Reading a minibinder's interface with an NLP/P60 protein

The starting design is a 94-residue helical minibinder for an NLP/P60 family protein from Blattabacterium. All structures and binding outcomes here are computed, and none is measured.

Target: MFTPYRYGGKTKTGIDCSAFIKNVFASYKISLPRISYHQAKKGFFVPKEQIEKGDLLFFATGTSKKINHVGMVIHVSPNNIFFIHASTSNGVIISQLYQKYWNHRFIMARRILYSS

Starting design: DSERLRELMRAFSGEQLLRYQFAAAAVAIRLFSEFFEAMEGRDPEEVRRKFFDAFFEVFADVLEEAAREGLSPEELARRFEEKFERRLEELARQ

Computed backbone of the complex, before any changes:
Amino acid sequence: MFTPYRYGGKTKTGIDCSAFIKNVFASYKISLPRISYHQAKKGFFVPKEQIEKGDLLFFATGTSKKINHVGMVIHVSPNNIFFIHASTSNGVIISQLYQKYWNHRFIMARRILYSS
Amino acid sequence: DSERLRELMRAFSGEQLLRYQFAAAAVAIRLFSEFFEAMEGRDPEEVRRKFFDAFFEVFADVLEEAAREGLSPEELARRFEEKFERRLEELARQ
Repeated sequence: MFTPYRYGGKTKTGIDCSAFIKNVFASYKISLPRISYHQAKKGFFVPKEQIEKGDLLFFATGTSKKINHVGMVIHVSPNNIFFIHASTSNGVIISQLYQKYWNHRFIMARRILYSS
Repeated sequence: DSERLRELMRAFSGEQLLRYQFAAAAVAIRLFSEFFEAMEGRDPEEVRRKFFDAFFEVFADVLEEAAREGLSPEELARRFEEKFERRLEELARQ
């Protein structure tokens, strides 16, 4: 995936992934932890075949299997799951779960329950 | 393009950019499914790319306005939504 700012600013030119997700859920009055690894412990596990809009997708983008990236599903169709996510280098982007890069790094999905 | 957006972003503090990016992202979250469905039958990756290209094109335009006028995040969101929705409708007709 091409990312226009990945090498330019060196450091914080945008919002990181877990901060972005925290802010999105805060706008719906749902409080999430700041760190993606802790976010991955909230809500309940969702099997890949049951992923729906609003679910969180967690990834390991480093050399280990430790979760370090998170996005939110914004669209589901029979052969595609699209998610929105952010990084400090690249800003907000939309990606497809079944694209090779993201599919390979996918760890799990979780659903954060709405308040009543 | 990506270089234009990078230059424009340098005009703002990190806090301003955070608020602006979040405001634009909220609009995009609301509009993606509608756009994807309007583009039925098209290659899903092409649809994502068109949506994303339109997002950054319009965001750069509105950031330029913000640099000139000093827009609040709410004012930025309103202009972004108006322009972005119009651009998406245009793309869906092609």

The binder's second helix lies across the target, from helical residues F20 and V24 to strand residues I74, H75 and F82. Its third helix meets the target around I93 and I94. Each mutant carries substitutions in the binder and is compared with the running best, initially the starting design.

Problem: What do S2→V and F32→I do together? S2 has no steady contact, while F32 rests against target I74, H75, F82 and I94.

Solution: The pair is predicted to impair binding, and no reliable pose emerges. Isoleucine may fill the ring's space poorly, though neither substitution is tested alone.

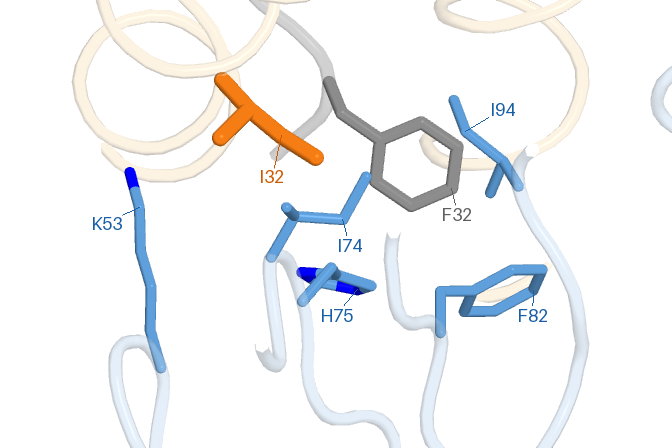
F32→I, with the old side chain gray, the new one orange, and target residues including I74, H75, F82 and I94 blue. These views use one predicted model apiece and draw its polar contacts as dashes; some don't hold up in repeat predictions, and the text doesn't count them.

Problem: What about Q21→S with F36→H? Q21 grazes target I15, G91 and V92, and F36 lies against target H75 and F82.

Solution: The calculation disfavors this mutant and cannot place it confidently. Shortening one side chain and making the other more polar may weaken packing.

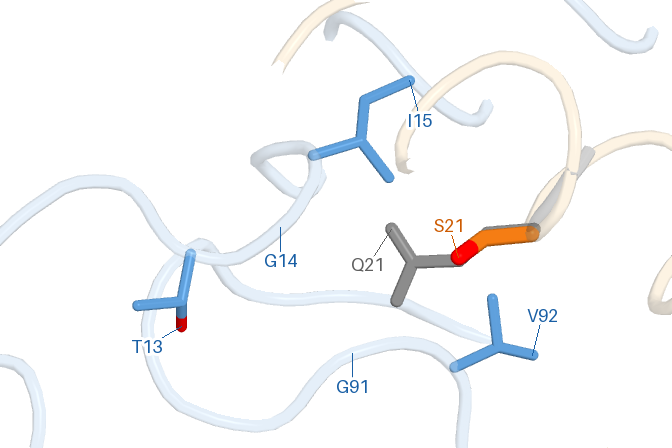
Q21→S, overlaid on the earlier pose, near target I15, G91 and V92.

Problem: Does E3→I matter, at a first-helix position with no steady target contact?

Solution: It is predicted to be harmless but is not kept. Isoleucine makes no lasting contact either, which probably explains the tie, although binder R48 loses touch with target F82.

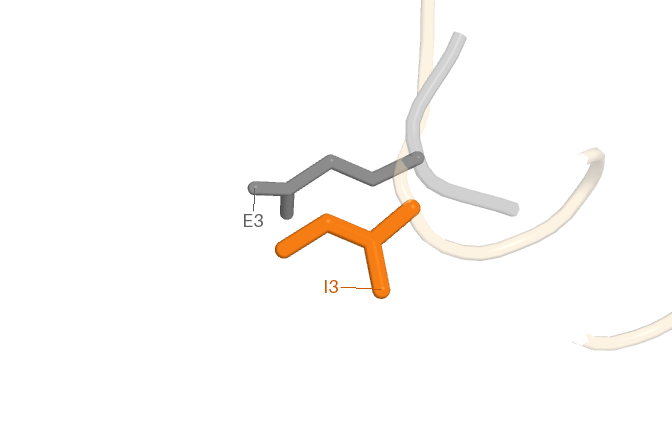
E3→I, with the old binder overlaid on the new pose and no target residue close enough to draw.

Problem: How do L5→F and I29→L fare? L5 makes no steady contact, while I29 nestles among target V24, M72, I74 and I84.

Solution: The prediction is about level, so the running best stands. F5 stays unengaged, while L29 touches target M72 and K53 and forms a backbone hydrogen bond with the latter. The new contacts may offset the lost ones.

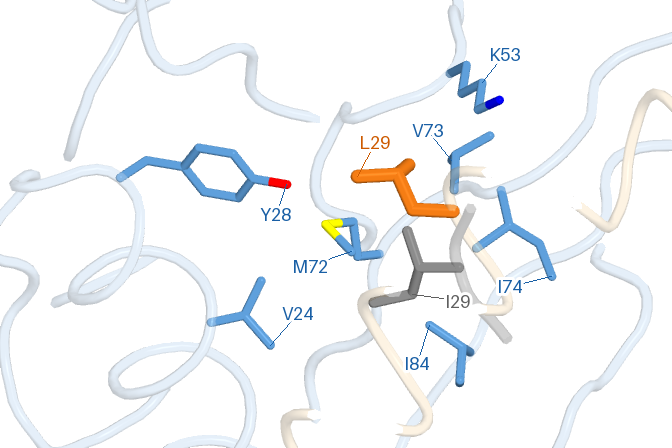
I29→L among target V24, K53, M72, I74 and I84.

Problem: What if L5→F comes instead with I29→S, in that same hydrophobic patch?

Solution: This mutant comes out behind in the prediction, without a dependable pose. Since the previous mutant also has F5, serine is the likely cause, being small and polar for this surface.

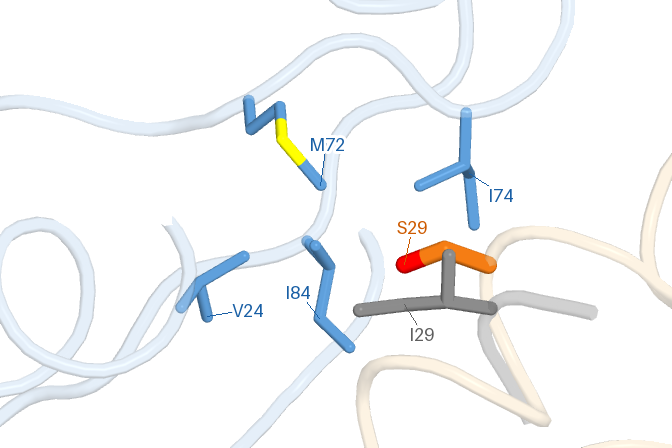
I29→S beside target V24, M72, I74 and I84.

Problem: What follows from Q21→M and F22→A? Q21 only brushes the target, and F22 leans on target N23 and V24.

Solution: The pair is predicted to improve binding and becomes the running best. M21 packs against target V92, and A22 keeps the ring's partners. Binder L18, I29 and F52 gain contacts with target A19, K53 and V92, respectively. A greasier side chain beside a smaller one may seat the helix better, but their contributions cannot be separated.

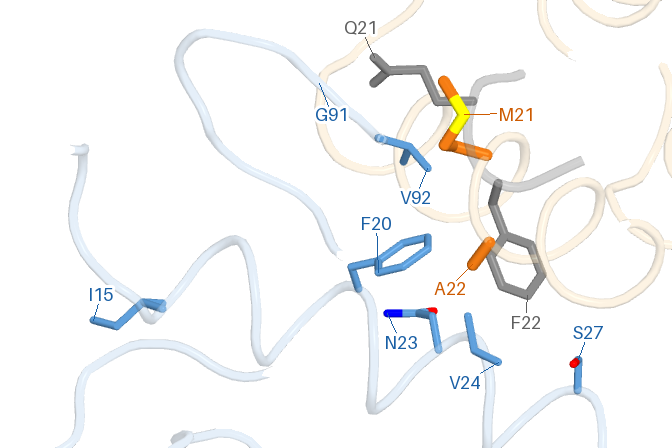
Q21→M and F22→A near target F20, N23, V24 and V92.

Problem: What does R48→F do in the third helix? R48 lies along target F82 and I94 and hydrogen-bonds to the I94 backbone.

Solution: It is predicted to be harmful, leaving the pose uncertain. A rigid ring may not fit where a flexible chain does.

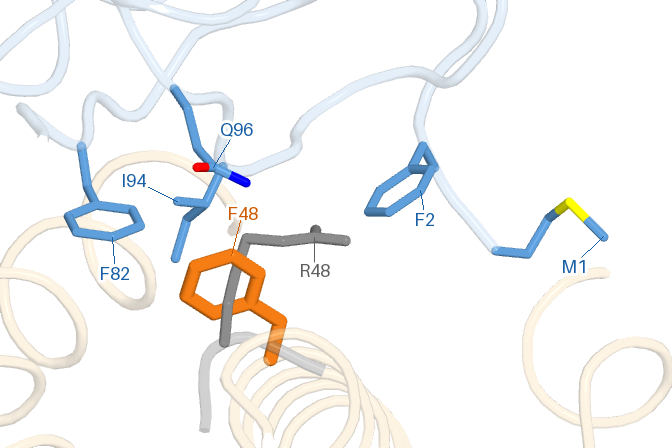
R48→F beside target F82, I94 and Q96.

Problem: F51 also touches target I94, so how does F51→I fare?

Solution: It falls far behind in the prediction, with no convincing pose. Hydrophobicity alone seems insufficient, and the ring's reach may matter.

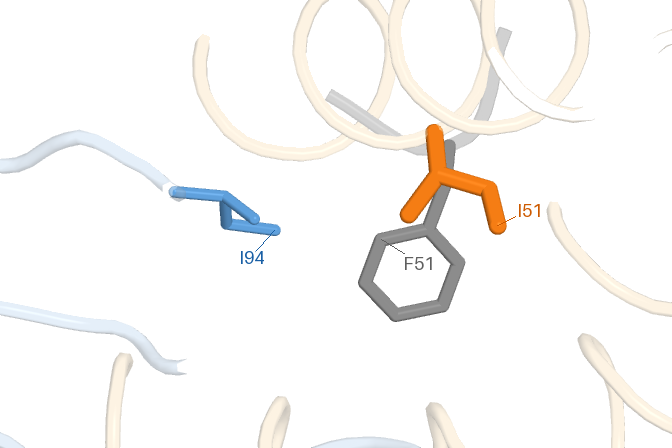
F51→I next to target I94.

Problem: What happens with I29→W and F36→A? I29 meets target K53, M72, I74 and I84, while F36 covers target H75 and F82.

Solution: The calculation strongly disfavors the pair and finds no trustworthy placement. Tryptophan may crowd one site, alanine may leave a gap at the other, or both.

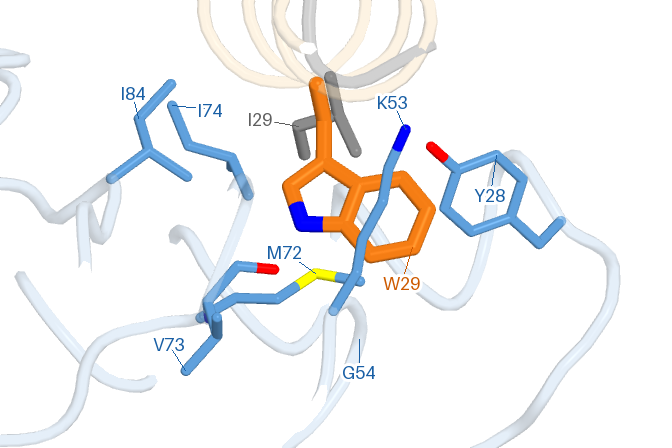
I29→W, overlaid on the earlier pose, near target K53, M72, I74 and I84.

Problem: What about R48→M, replacing the arginine that touches target F82 and bonds to the target's I94 backbone?

Solution: It is predicted to be harmless, though it is not carried forward. Methionine contacts target F82, I94 and Q96 without the hydrogen bond. Alongside the phenylalanine result, this suggests that flexible packing matters more here than charge.

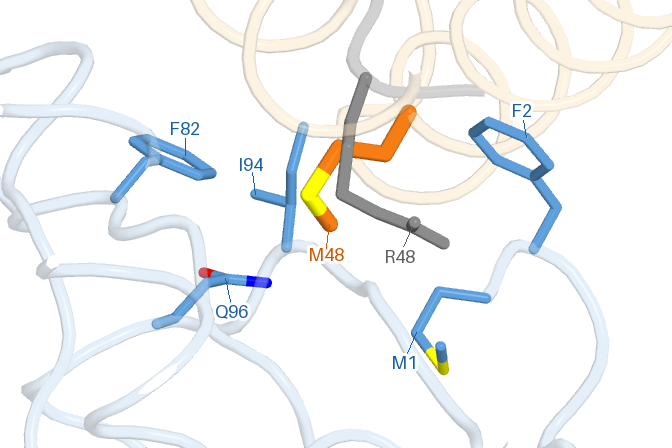
R48→M beside target F82, I94 and Q96.

Problem: S33 hydrogen-bonds to target H75 and the backbone of target I74. What does S33→Y do?

Solution: Predicted binding is greatly impaired, and no clear pose remains. Tyrosine keeps a hydroxyl but probably holds it too far out, on too bulky a ring.

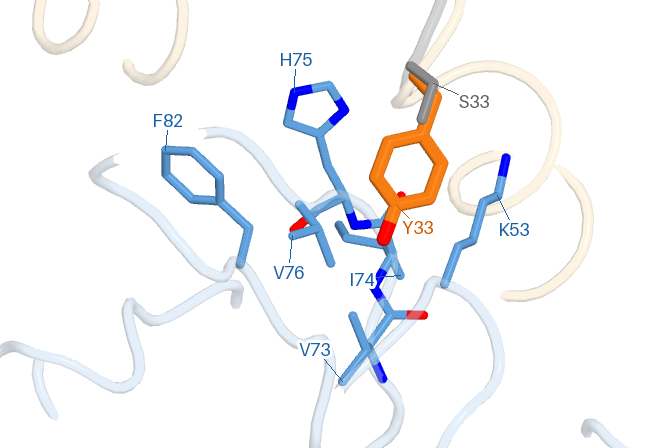
S33→Y, overlaid on the earlier pose, near target I74 and H75.

Problem: How do L18→Y and M21→V fare? L18 touches target A19, F20 and N23, and M21 touches target V92.

Solution: Together they are predicted to be very harmful, and the placement becomes unreliable. Tyrosine could be too large against the target helix, or valine too short to replace methionine.

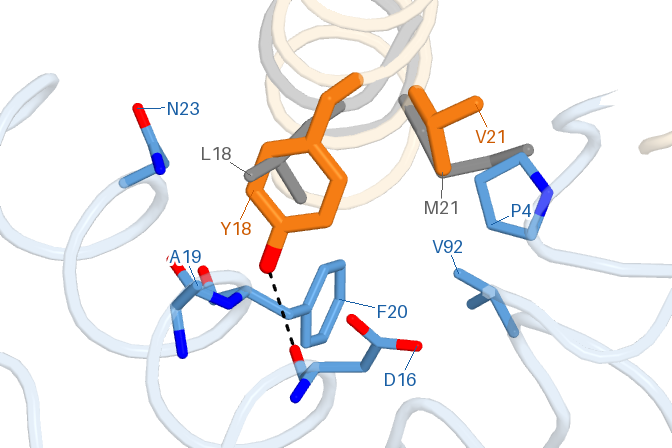
L18→Y and M21→V near target A19, F20, N23 and V92.

Problem: What of S33→T, which adds a methyl group to the serine bonded to target I74 and H75?

Solution: It is disfavored by the calculation. Both hydrogen bonds survive and threonine presses against H75, but the pose shifts, hinting that there is little spare room.

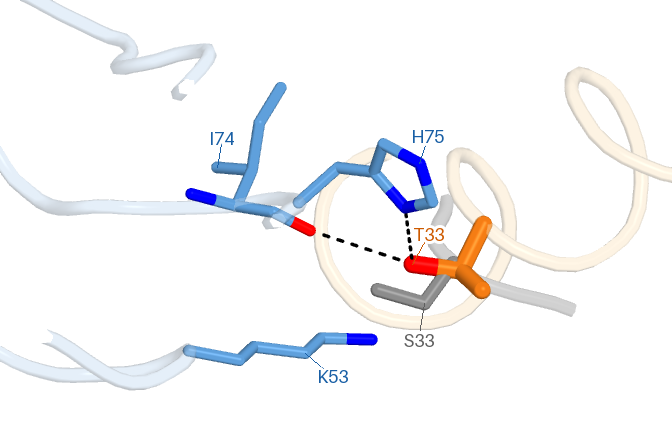
S33→T beside target K53, I74 and H75.

Problem: A26 touches target Y28 and shares a backbone hydrogen bond with it. What does A26→V do?

Solution: It comes out ahead in the prediction and joins the running best. Valine only skims target V24, S27 and Y28, while binder M21 gains contact with target I15. These contacts do not clearly explain the gain.

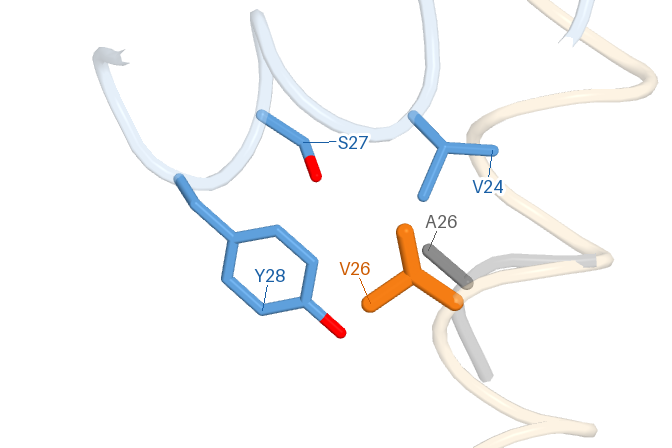
A26→V near target V24, S27 and Y28.

Problem: How does F36→R fare where the ring meets target H75 and F82?

Solution: The calculation puts it far behind and yields no secure pose. A charged side chain probably substitutes poorly for packing between rings.

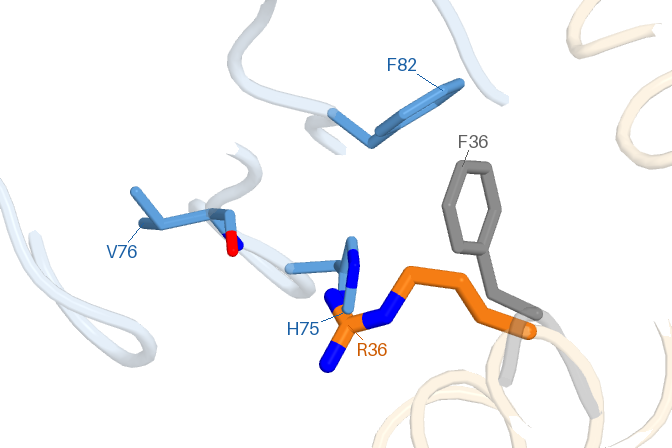
F36→R, overlaid on the earlier pose, near target H75, V76 and F82.

Problem: What about S33→E with E45→Y? S33 hydrogen-bonds to target I74 and H75, and E45 to target Q96 and Q99.

Solution: This pair is predicted to impair binding severely, with the pose unresolved. Glutamate is larger than serine and cannot normally donate a hydrogen bond, though losing E45's bonds may also contribute.

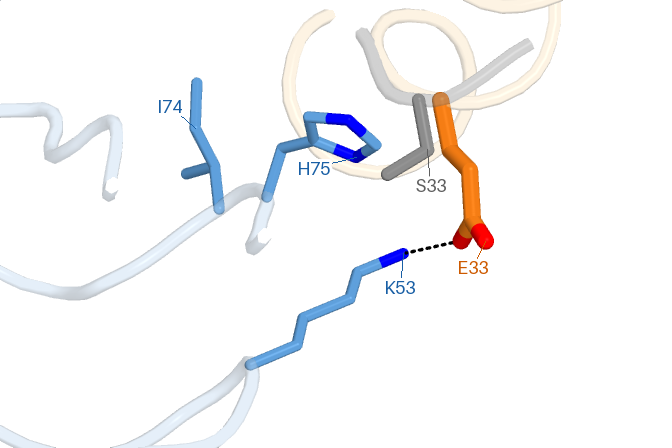
S33→E beside target K53, I74 and H75.

Problem: What do D1→M and F52→Q do? D1 has no steady contact, and F52 rests on target V92 and I93.

Solution: The mutant is strongly favored by the calculation and becomes the running best. Q52 still touches target I93 and hydrogen-bonds to the backbones of target V92 and I94, while binder M1 reaches target N90. The pose shifts: binder M21 trades target I15 for F20 and G91, binder F55 gains target V92, and binder L18 leaves target A19 and N23. Glutamine's amide can both donate and accept hydrogen bonds, which plausibly suits a strand edge, but neither substitution is tested alone.

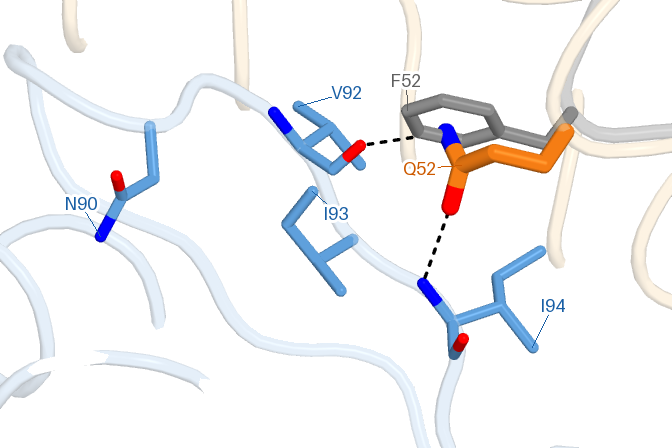
F52→Q beside target N90, V92, I93 and I94.

Problem: What results from S33→H and F51→K? S33 now bonds only to target H75, and F51 still contacts target I94.

Solution: The pair lands far behind in the prediction, lacking a credible pose. Histidine may crowd the serine's site, and lysine may bring charge against a hydrophobic residue.

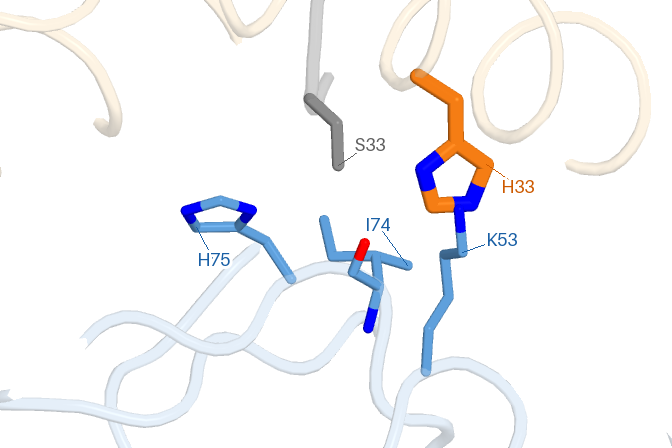
S33→H beside target K53, I74 and H75.

The overall best carries D1→M, Q21→M, F22→A, A26→V and F52→Q. It comes out far ahead of the start in the prediction, with a confidently modelled interface.

Final design: MSERLRELMRAFSGEQLLRYMAAAAVVAIRLFSEFFEAMEGRDPEEVRRKFQDAFFEVFADVLEEAAREGLSPEELARRFEEKFERRLEELARQ

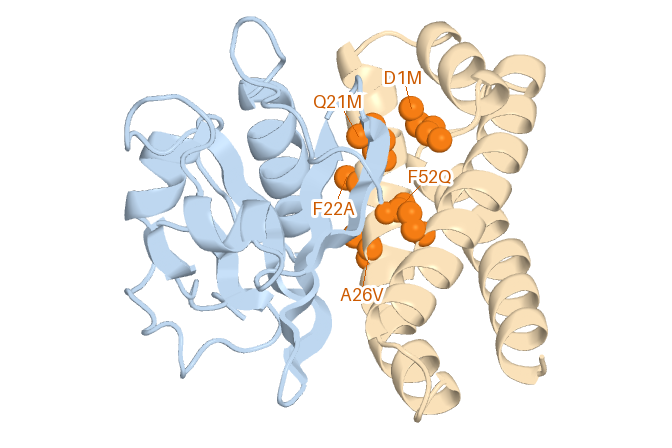
The final complex, with the target pale blue, the binder pale orange and side chains that differ from the start as orange spheres.

The predictions favor a largely hydrophobic face on the binder's second and third helices. They prefer phenylalanine at binder positions 32, 36 and 51, against target H75, F82 and I94, though the evidence at 32 comes from a paired change. Binder position 29 accepts isoleucine or leucine, and 48 a long, flexible arginine or methionine. Binder L18, M21 with A22, and V26 belong to the favored arrangement too.

Among polar contacts, the predictions favor a small serine at binder position 33, bonded to target H75, and glutamine at 52, tested only alongside M1, against the backbone of target V92 and I94. They argue against anything larger than serine at 33, a small polar residue at 29, arginine at 36, phenylalanine at 48, and giving up the ring at 51.